The surface this binder covers is mostly helical, a stretch of aromatic and aliphatic side chains with charged residues toward either end. It belongs to the PCI domain of human 26S proteasome non-ATPase regulatory subunit 6.

Here is the target: DFKQAAELFLDTVSTFTSYELMDYKTFVTYTVYVSMIALERPDLREKVIKGAEILEVLHSLPAVRQYLFSLYECRYSVFFQSLAVVEQEMKKDWLFAPHYRYYVREMRIHAYSQLLESYRSLTLGYMAEAFGVGVEFIDQELSRFIAAGRLHCKIDKVNEIVETNRPDS

And here is our starting design, a minibinder of 67 residues: SNDDLAKDENGLTNKEISTRLATALYSYAANKFGAKAARAEAQGDPPALVEKYRRVARTALEEIAKL

In silico complex, binder last:
């Protein structure tokens, strides 16, 4: 369970003192990666976004910063662009390289779920524009994850509408 | 969850993949903080700081054992 790993890494960030800069940057990068897969938005805000020690390091890690903040701020097209950059970095990282496809898939599901929590229904076109992708791509992605039981929504293929269980406001 | 048991194209379940990734993260923490404790002790840093680093490494190893 990544929640325990995220908690350990987050608790440990505060123990760093002045020392080798590259080692600390790597640790903070892993902390952000594992926190984003493990934490819901309220905990992400309280433990990562408001984390003074993490923010200080993120000044020198603009790609990691954009990855974190784009998801938190619900800027999904920027998030997908940032996730693509993270994917390329993970391919080169001995720790993440064996499992980067799993990580990226989980983060795509996370972002879709986050958007879908705000709507009773929305068009496939709206969702495609929000993520900066084509309608056919989002249709195939959602269909795959619905069939796998990872997203709990339905697609009305005739009207091109995604229906969730969220009540309208 | 059914997804925890579904296998990927390499024959691994999501649970198996998540366990391998978590183990890698804990191993990284254990190795790095074990090394930090050794350096801090050699440099004469306060014993409380050395113990904090050793605690992180020990905790990481304990979490691996639970997996």
């Amino acid at each position: 369970d990544f929640k325990q790993a995220a908690e350990l890494f987050l608790d440990t960030v505060s123990t760093f003192t002045s020392y080798e800069l590259m080692d600390y940057k790597t640790f903070v990068t892993y902390t952000v990666y594992v926190s984003m897969i493990a934490l819901e938005r309220p905990d992400l805000r309280e433990k990562v976004i408001k984390g003074a020690e993490i923010l200080e390091v993120l000044h020198s890690l603009p790609a990691v910063r954009q990855y974190l903040f784009s998801l938190y701020e619900c800027r999904y097209s920027v998030f997908f662009q940032s996730l693509a950059v993270v994917e390329q970095e993970m391919k080169k990282d001995w720790l993440f390289a064996p499992h980067y496809r799993y990580y990226v898939r989980e983060m795509r599901i996370h972002a879709y779920s986050q958007l879908l929590e705000s709507y009773r229904s929305l068009t496939l076109g709206y969702m495609a524009e929000a993520f900066g992708v084509g309608v056919e791509f989002i249709d195939q992605e959602l269909s795959r994850f619905i069939a796998a039981g990872r997203l709990h929504c339905k697609i009305d293929k005739v009207n091109e509408i995604v229906e969730t269980n969220r009540p309208d406001s | 969850s059914n997804d925890d048991l579904a296998k990927d194209e390499n024959g691994l379940t999501n649970k198996e993949i998540s366990t391998r990734l978590a183990t890698a993260l804990y191993s990284y923490a254990a190795n790095k903080f074990g090394a930090k404790a050794a350096r801090a002790e050699a440099q004469g840093d306060p014993p409380a700081l050395v113990e904090k680093y050793r605690r992180v490494a020990r905790t990481a190893l304990e979490e691996i054992a639970k997996l």

The binder's first helix lies across the target's F2, F9, Y30, L95, F96 and Y102. Its N-terminal loop reaches target R101 and R150, while its second helix meets target L8, T12 and T15. Every structure and outcome we discuss is a computed prediction, untested in the laboratory. Each step makes a few changes to the binder, and we compare the result with the running best.

## Step 1: I17L/V50I/K52R

We begin with conservative changes. I17, in the first helix, rests against target H99 and Y102; V50 and K52, in the second, have no stable partner.

Together they are predicted to impair binding severely, and the binder can no longer be placed reliably. Position 17 is the natural suspect, since leucine branches differently from isoleucine, but we cannot separate the three changes. We keep the starting design.

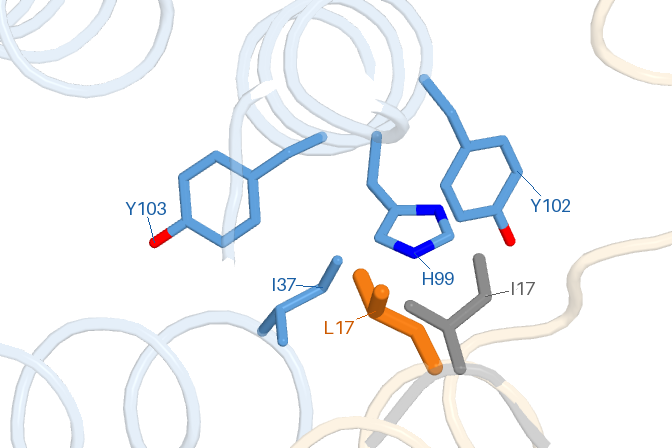
I17L near target I37, H99, Y102 and Y103, with the old binder overlaid on the new pose, the old side chain gray, the new one orange and target residues blue. Each close-up shows one of several predicted models, with close polar atoms joined by dashes; a bond that most other predictions lack is treated as absent in the text.

## Step 2: D3S/A35G

In the binder's loop, D3 forms a salt bridge with target R150, close to the like charge of target E106. A35, in the first helix, makes no lasting contact.

The pair is predicted to impair binding greatly, leaving no trustworthy arrangement of the complex. Serine removes a charge and glycine can loosen a helix, which together may be too much for this starting interface, though the contacts do not settle it.

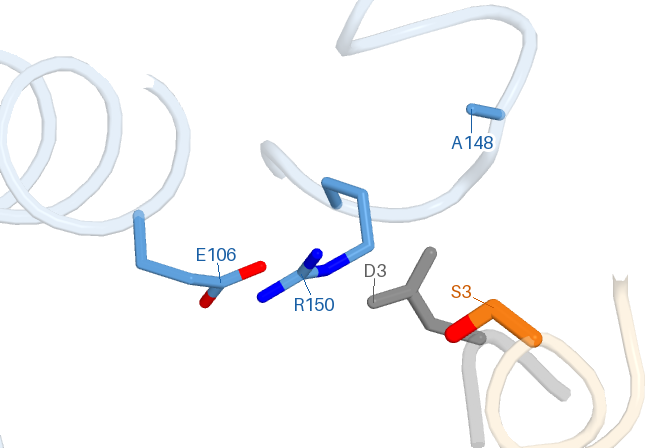
D3S beside target E106, A148 and R150.

## Step 3: N10W/A29F

Next come two large aromatics. The binder's N10 is a loop residue with no regular contact, and A29 sits against target F9.

This is predicted to impair binding sharply. The binder's position becomes uncertain, so we can only infer a cause: phenylalanine may not fit where alanine lets the helix approach closely, or tryptophan may disturb the loop.

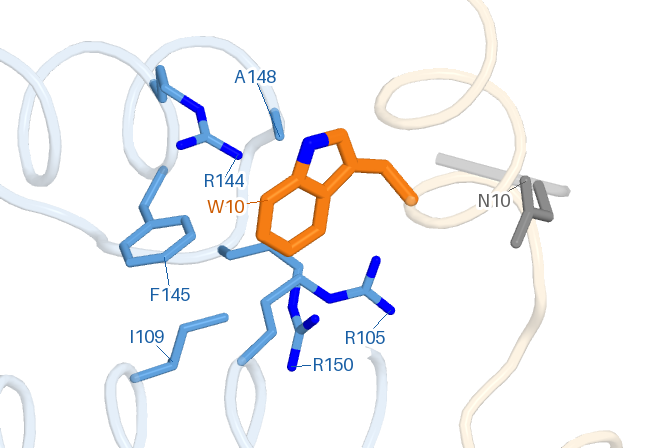
N10W, with the old binder overlaid on the new pose, among target R105, I109, R144, F145, A148 and R150.

## Step 4: A22L/K32L/A35G

All three lie in the first helix. A22 just grazes target F2, K32 forms a salt bridge with target D23, and A35 has no partner.

The combination is predicted to improve binding greatly, and it becomes the running best. L22 now lies against target D1 and F2, L32 stays against D23 without the salt bridge, and G35 remains unengaged. Binder L21 also reaches target Y102. Broader hydrophobic coverage probably outweighs the lost charge pair, although no single change can take the credit.

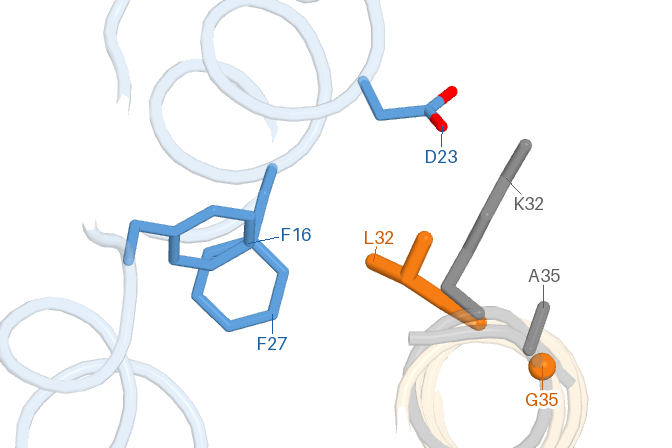
K32L/A35G with target F16, D23 and F27.

## Step 5: S18F/Y28L

Staying in that helix, S18 touches target F2 and Y102. Y28 nestles among target F9, T26, F27, Y30 and L95, with a hydrogen bond to the F27 backbone.

These changes are predicted to impair binding heavily, and no dependable placement emerges. Leucine lacks tyrosine's broad ring and hydroxyl, so it probably fills that site poorly. Phenylalanine at 18 may also crowd its neighbours.

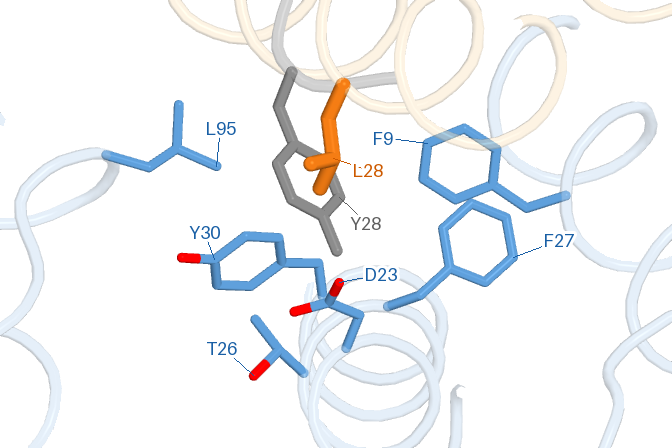
Y28L among target F9, D23, T26, F27, Y30 and L95.

## Step 6: A24F/L25I/E63H

In the middle of the first helix, A24 meets target L95, and L25 meets target F9, V34, L95 and F96. E63, in the second helix, brushes target Q4.

The set is predicted to impair binding by a wide margin. F24 contacts target P98 and H99, H63 rests on Q4, and I25 keeps F9 and V34 but loses L95 and F96. Binder D3 also loses its salt bridge to target R150. A plausible reading is that the added bulk and altered branching spoil the fit around L95.

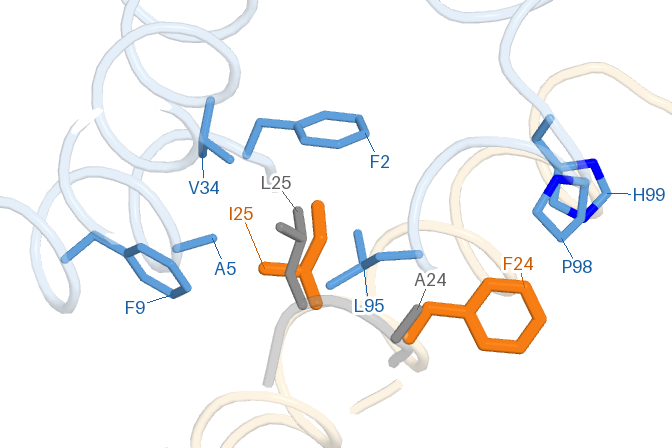
A24F/L25I with target F2, A5, F9, V34, L95, P98 and H99.

## Step 7: S1M/Y28M/K52N

S1 is the binder's free N-terminus, Y28 occupies its largely aromatic site, and K52 in the running best touches target T15.

This step is predicted to impair binding strongly. M1 finds no partner and N52 hardly reaches T15. M28 contacts target F9, Y30, W94 and L95, but gives up T26 and F27, hydrogen bond included. Taken with step 5, this suggests that the site needs more than a greasy side chain, though neither step isolates position 28.

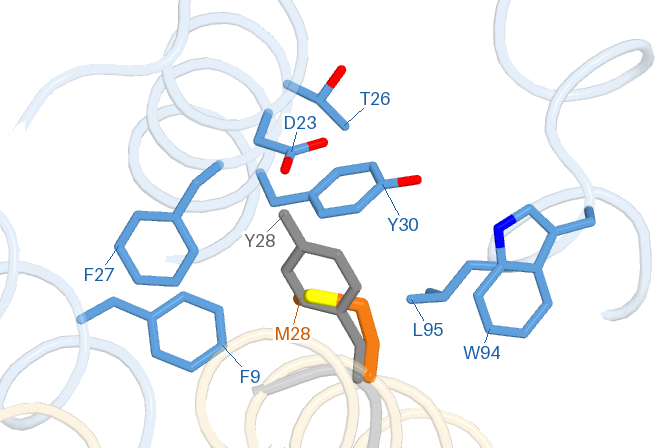
Y28M among target F9, D23, T26, F27, Y30, W94 and L95.

## Step 8: R20Q/F33H

On the first helix, R20 leans on target H99, and F33 on target T12, F16 and F27.

The pair is predicted to improve binding, so we carry both forward. Q20 adds a hydrogen bond to H99. H33 stays against F27 and hydrogen-bonds to target T15, while binder L32 gains contact with F27. Histidine may suit this border between aromatic and polar surface because its ring can serve both, but glutamine could contribute as well.

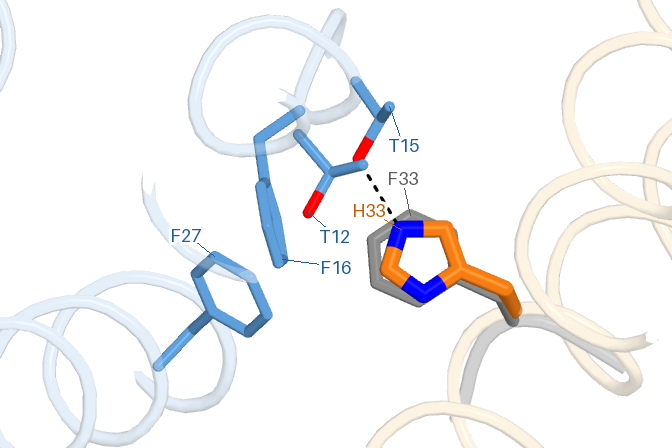
F33H beside target T12, T15, F16 and F27.

## Step 9: L22K/A29M/Y53P

L22 covers target D1 and F2, and A29 faces target F9. From the second helix, Y53 lies against target T15 and hydrogen-bonds to its backbone.

Here the changes are predicted to impair binding severely. K22 retains only F2, M29 spreads over target L8, F9 and F27, and P53 lets go of the target. Binder I17 and Q20 no longer pack against target H99. Proline may distort the second helix, and methionine, like phenylalanine earlier, may be too large for position 29.

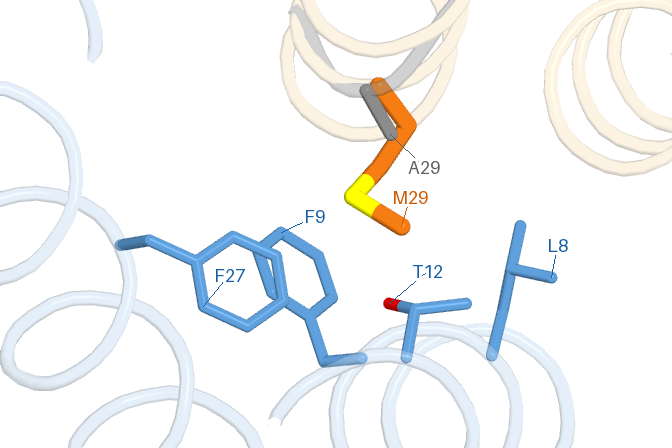
A29M with target L8, F9, T12 and F27.

## Step 10: N2I/Q43R

The binder's N2, in the loop, skims target A148. Q43, late in the first helix, has no consistent contact.

Predicted binding is essentially unchanged, and the running best stays. I2 is unengaged, R43 hydrogen-bonds to target Y19, and binder Y53 loses its bond to target T15. These peripheral gains and losses may cancel, or simply count for little.

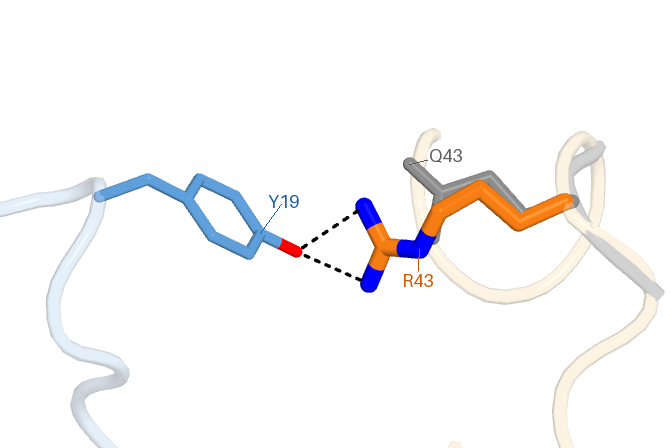
Q43R next to target Y19.

## Step 11: A6V/I17N

A6 is a loop residue with no settled partner, and I17 sits against target H99 and Y102.

These two are predicted to improve binding, and both join the running best. V6 still has no partner, but N17 hydrogen-bonds to H99 while staying against Y102. Binder N2 gains a hydrogen bond to the backbone of target A147, and binder N14 one to target E106. Asparagine is the likelier contributor, since it offers the histidine a polar partner, though valine could act through the loop's shape.

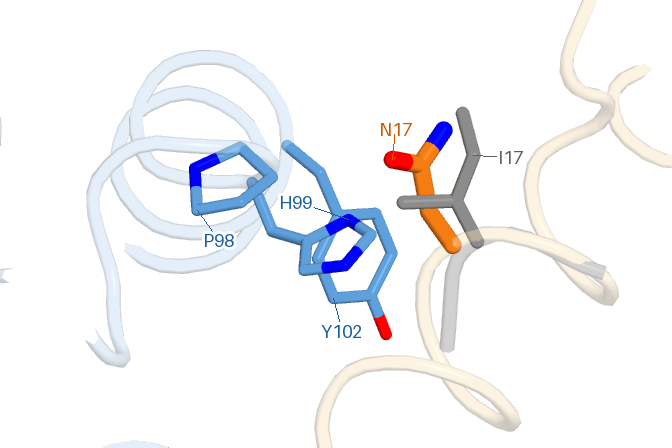
I17N with target P98, H99 and Y102.

## Step 12: E9Q/L22Y

In the loop, E9 makes a salt bridge with target R101; in the first helix, L22 lies over target D1 and F2.

The pair is predicted to impair binding. Q9 holds R101 through a hydrogen bond instead. Y22 keeps both neighbours and bonds to the D1 backbone, but binder S18 loses target F2. The cost may come from the missing charge pair, or from accommodating the larger ring.

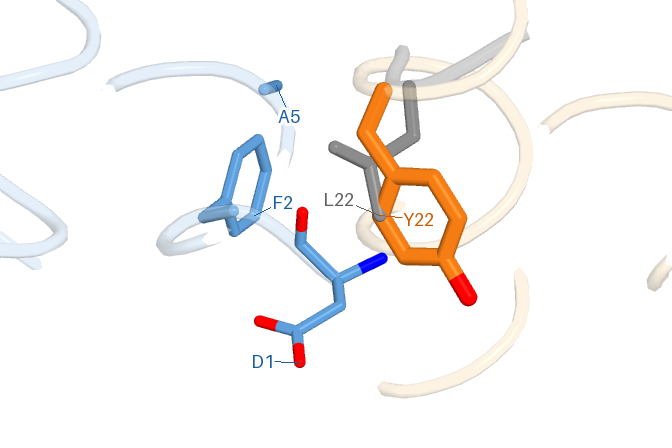
L22Y beside target D1, F2 and A5.

## Step 13: N2I/Q20R

The binder's N2 now hydrogen-bonds to the backbone of target A147 and A148, while Q20 simply rests on target H99.

The changes are predicted to leave binding about where it is, and we keep neither. Both new side chains make only glancing contact, while binder D8 and E9 gain salt bridges to target R105. The loop seems able to trade one set of contacts for another.

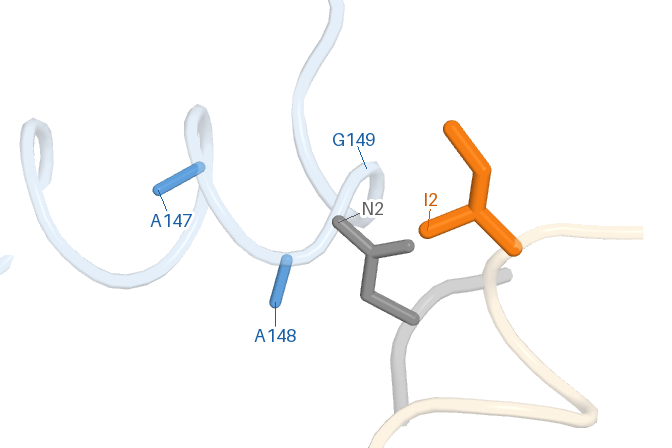
N2I near target A147, A148 and G149.

## Step 14: D3W/A60Y

In the running best, D3 pairs with target R105 and R150. A60, in the second helix, scarcely reaches target L8.

We see no appreciable shift in predicted binding, so the running best stands. W3 lies against target A148 and R150, and Y60 packs and hydrogen-bonds along target L8, F9 and T12. That added surface may only offset the lost salt bridges and the hydrogen bonds that binder N2 and N14 give up.

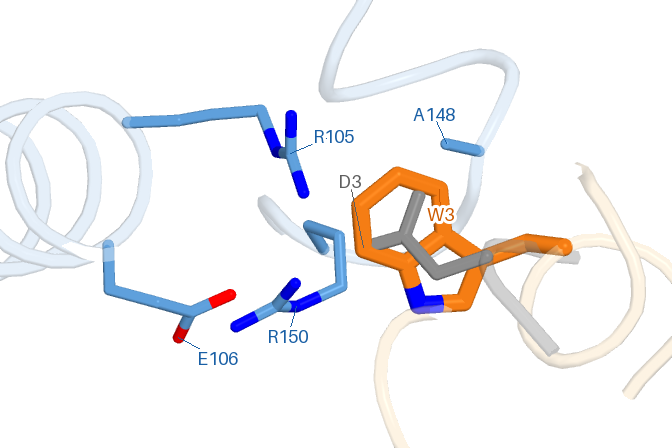
D3W among target R105, E106, A148 and R150.

## Step 15: D3S/E16D/Q20R

D3 again starts from its salt bridges to target R105 and R150. In the first helix, E16 has no steady partner and Q20 touches target H99.

Binding is predicted to stay much the same, and nothing is carried forward. S3 meets target G149, D16 stays free, and R20 rests on H99. Binder D8 and E9 pick up target R105, perhaps compensating. Notice the contrast with step 2: in this background, with different companions, D3S is tolerated.

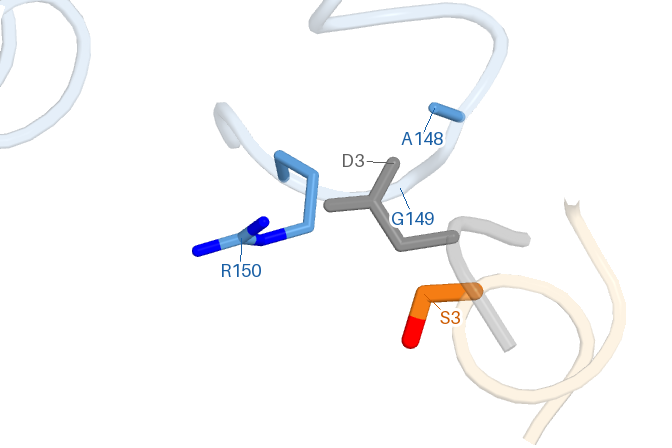
D3S near target A148, G149 and R150, with the old binder overlaid on the new pose.

## Step 16: N17L/L21F

N17 hydrogen-bonds to target H99 and touches Y102. One helical turn along, L21 sits among target F2, F96, H99 and Y102.

This combination is predicted to impair binding. L17 keeps Y102 but loses the hydrogen bond, while F21 keeps its neighbours and adds target Y103. Leucine at 17 has now appeared in two setbacks, consistent with a preference for a polar partner beside H99, although the bulk of F21 may also be responsible.

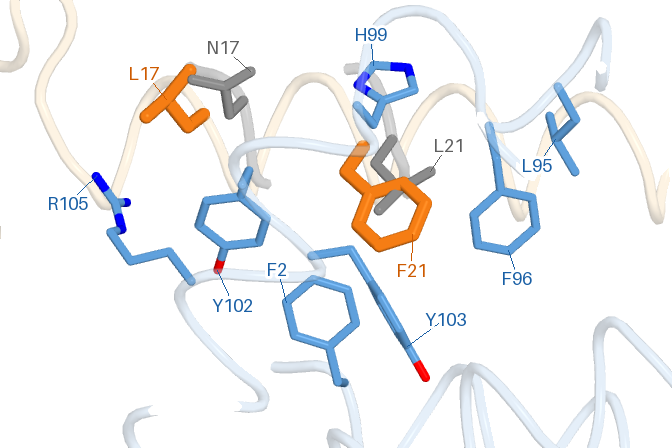
N17L/L21F with target F2, L95, F96, H99, Y102, Y103 and R105.

## Step 17: N14Q/S18E

Early in the first helix, N14 touches target Y102 and hydrogen-bonds to target E106, and S18 contacts target F2 and Y102.

The predicted effect on binding is neutral, so the running best remains. Q14 lies against target Y102 and R105, and E18 keeps F2 while bonding to the backbone of target D1. Both positions apparently have room for a longer polar side chain.

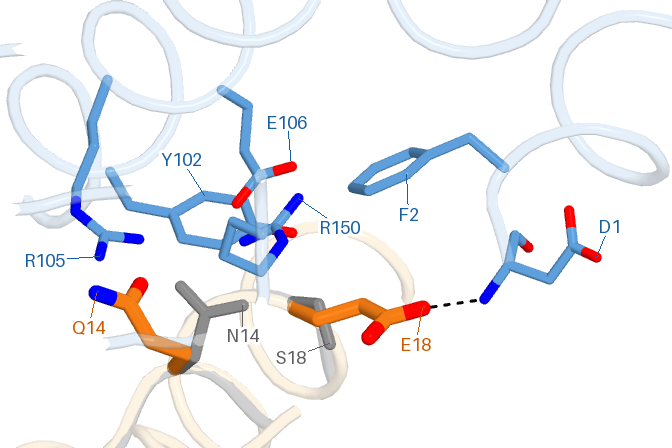
N14Q/S18E with target D1, F2, Y102, R105, E106 and R150.

## Step 18: L21N/Y26R

L21 is surrounded by the rings of target F2, F96, H99 and Y102. Y26, on the same helix, lies against target A5 and L8 and hydrogen-bonds to the A5 backbone.

The changes are predicted to impair binding drastically, and the binder has no well-defined position. Burying an amide or a charge against nonpolar surface is costly, which is the likely explanation, though we cannot divide the blame.

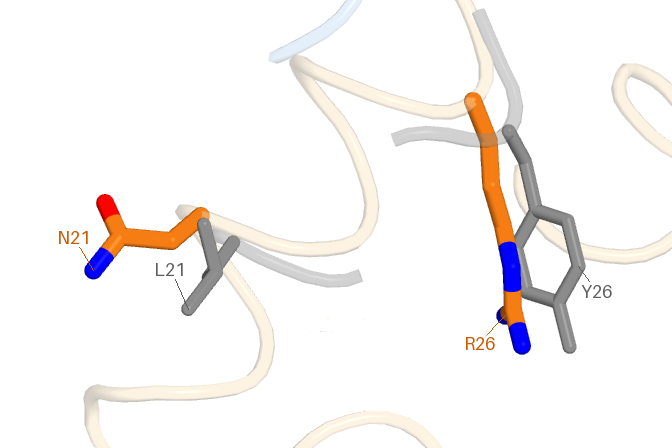
L21N/Y26R, with the old binder overlaid on the new pose and no target residue near enough to draw.

## What this target asks of a binder

The best design overall comes from step 11. It carries A6V/I17N/R20Q/A22L/K32L/F33H/A35G, a set predicted to improve binding greatly over the start, and its interface is modelled with confidence.

Its sequence is: SNDDLVKDENGLTNKENSTQLLTALYSYAANLHGGKAARAEAQGDPPALVEKYRRVARTALEEIAKL

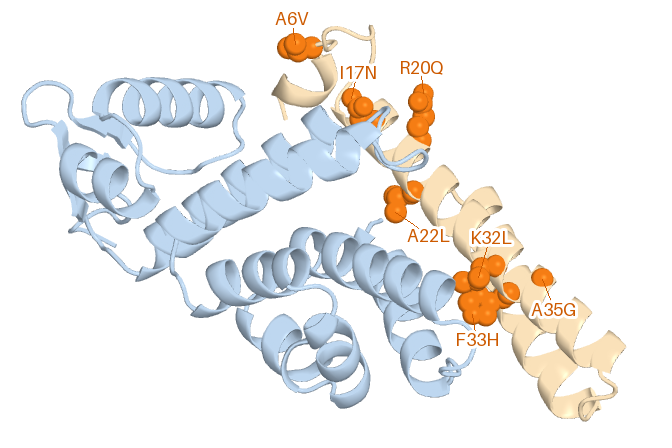
The whole final complex, with the target pale blue, the binder pale orange and side chains that differ from the start as orange spheres.

The predictions favor a first helix with a closely fitted hydrophobic centre. That means leucines at binder positions 21, 22 and 25, which between them cover target F2, F9, V34, L95 and F96, and another at 32 beside target F16 and F27. It also means tyrosines at 26 and 28, and small alanines at 24 and 29, facing target L95 and F9.

Around that centre, they favor polar side chains: asparagine at binder position 17 to bond with target H99, and histidine at 33, although in the final complex it retains only its contact with target F27. Positions 14, 18 and 20 accept more than one polar residue. The loop tolerates changes at 2 and 3, while glutamate at 9 seems worth keeping near the target's arginines. At the other end, binder K36 and R39 pair with target E20.

The predictions argue against bulk at binder positions 24 and 29, aliphatic replacements for Y28, leucine at 17, polar or charged substitutions in the hydrophobic centre, and proline in the second helix. Because the changes always come in groups, each of these preferences is an inference. Taken together, they favor preserving the central fit and matching its polar rim over simply adding contacts at the edges.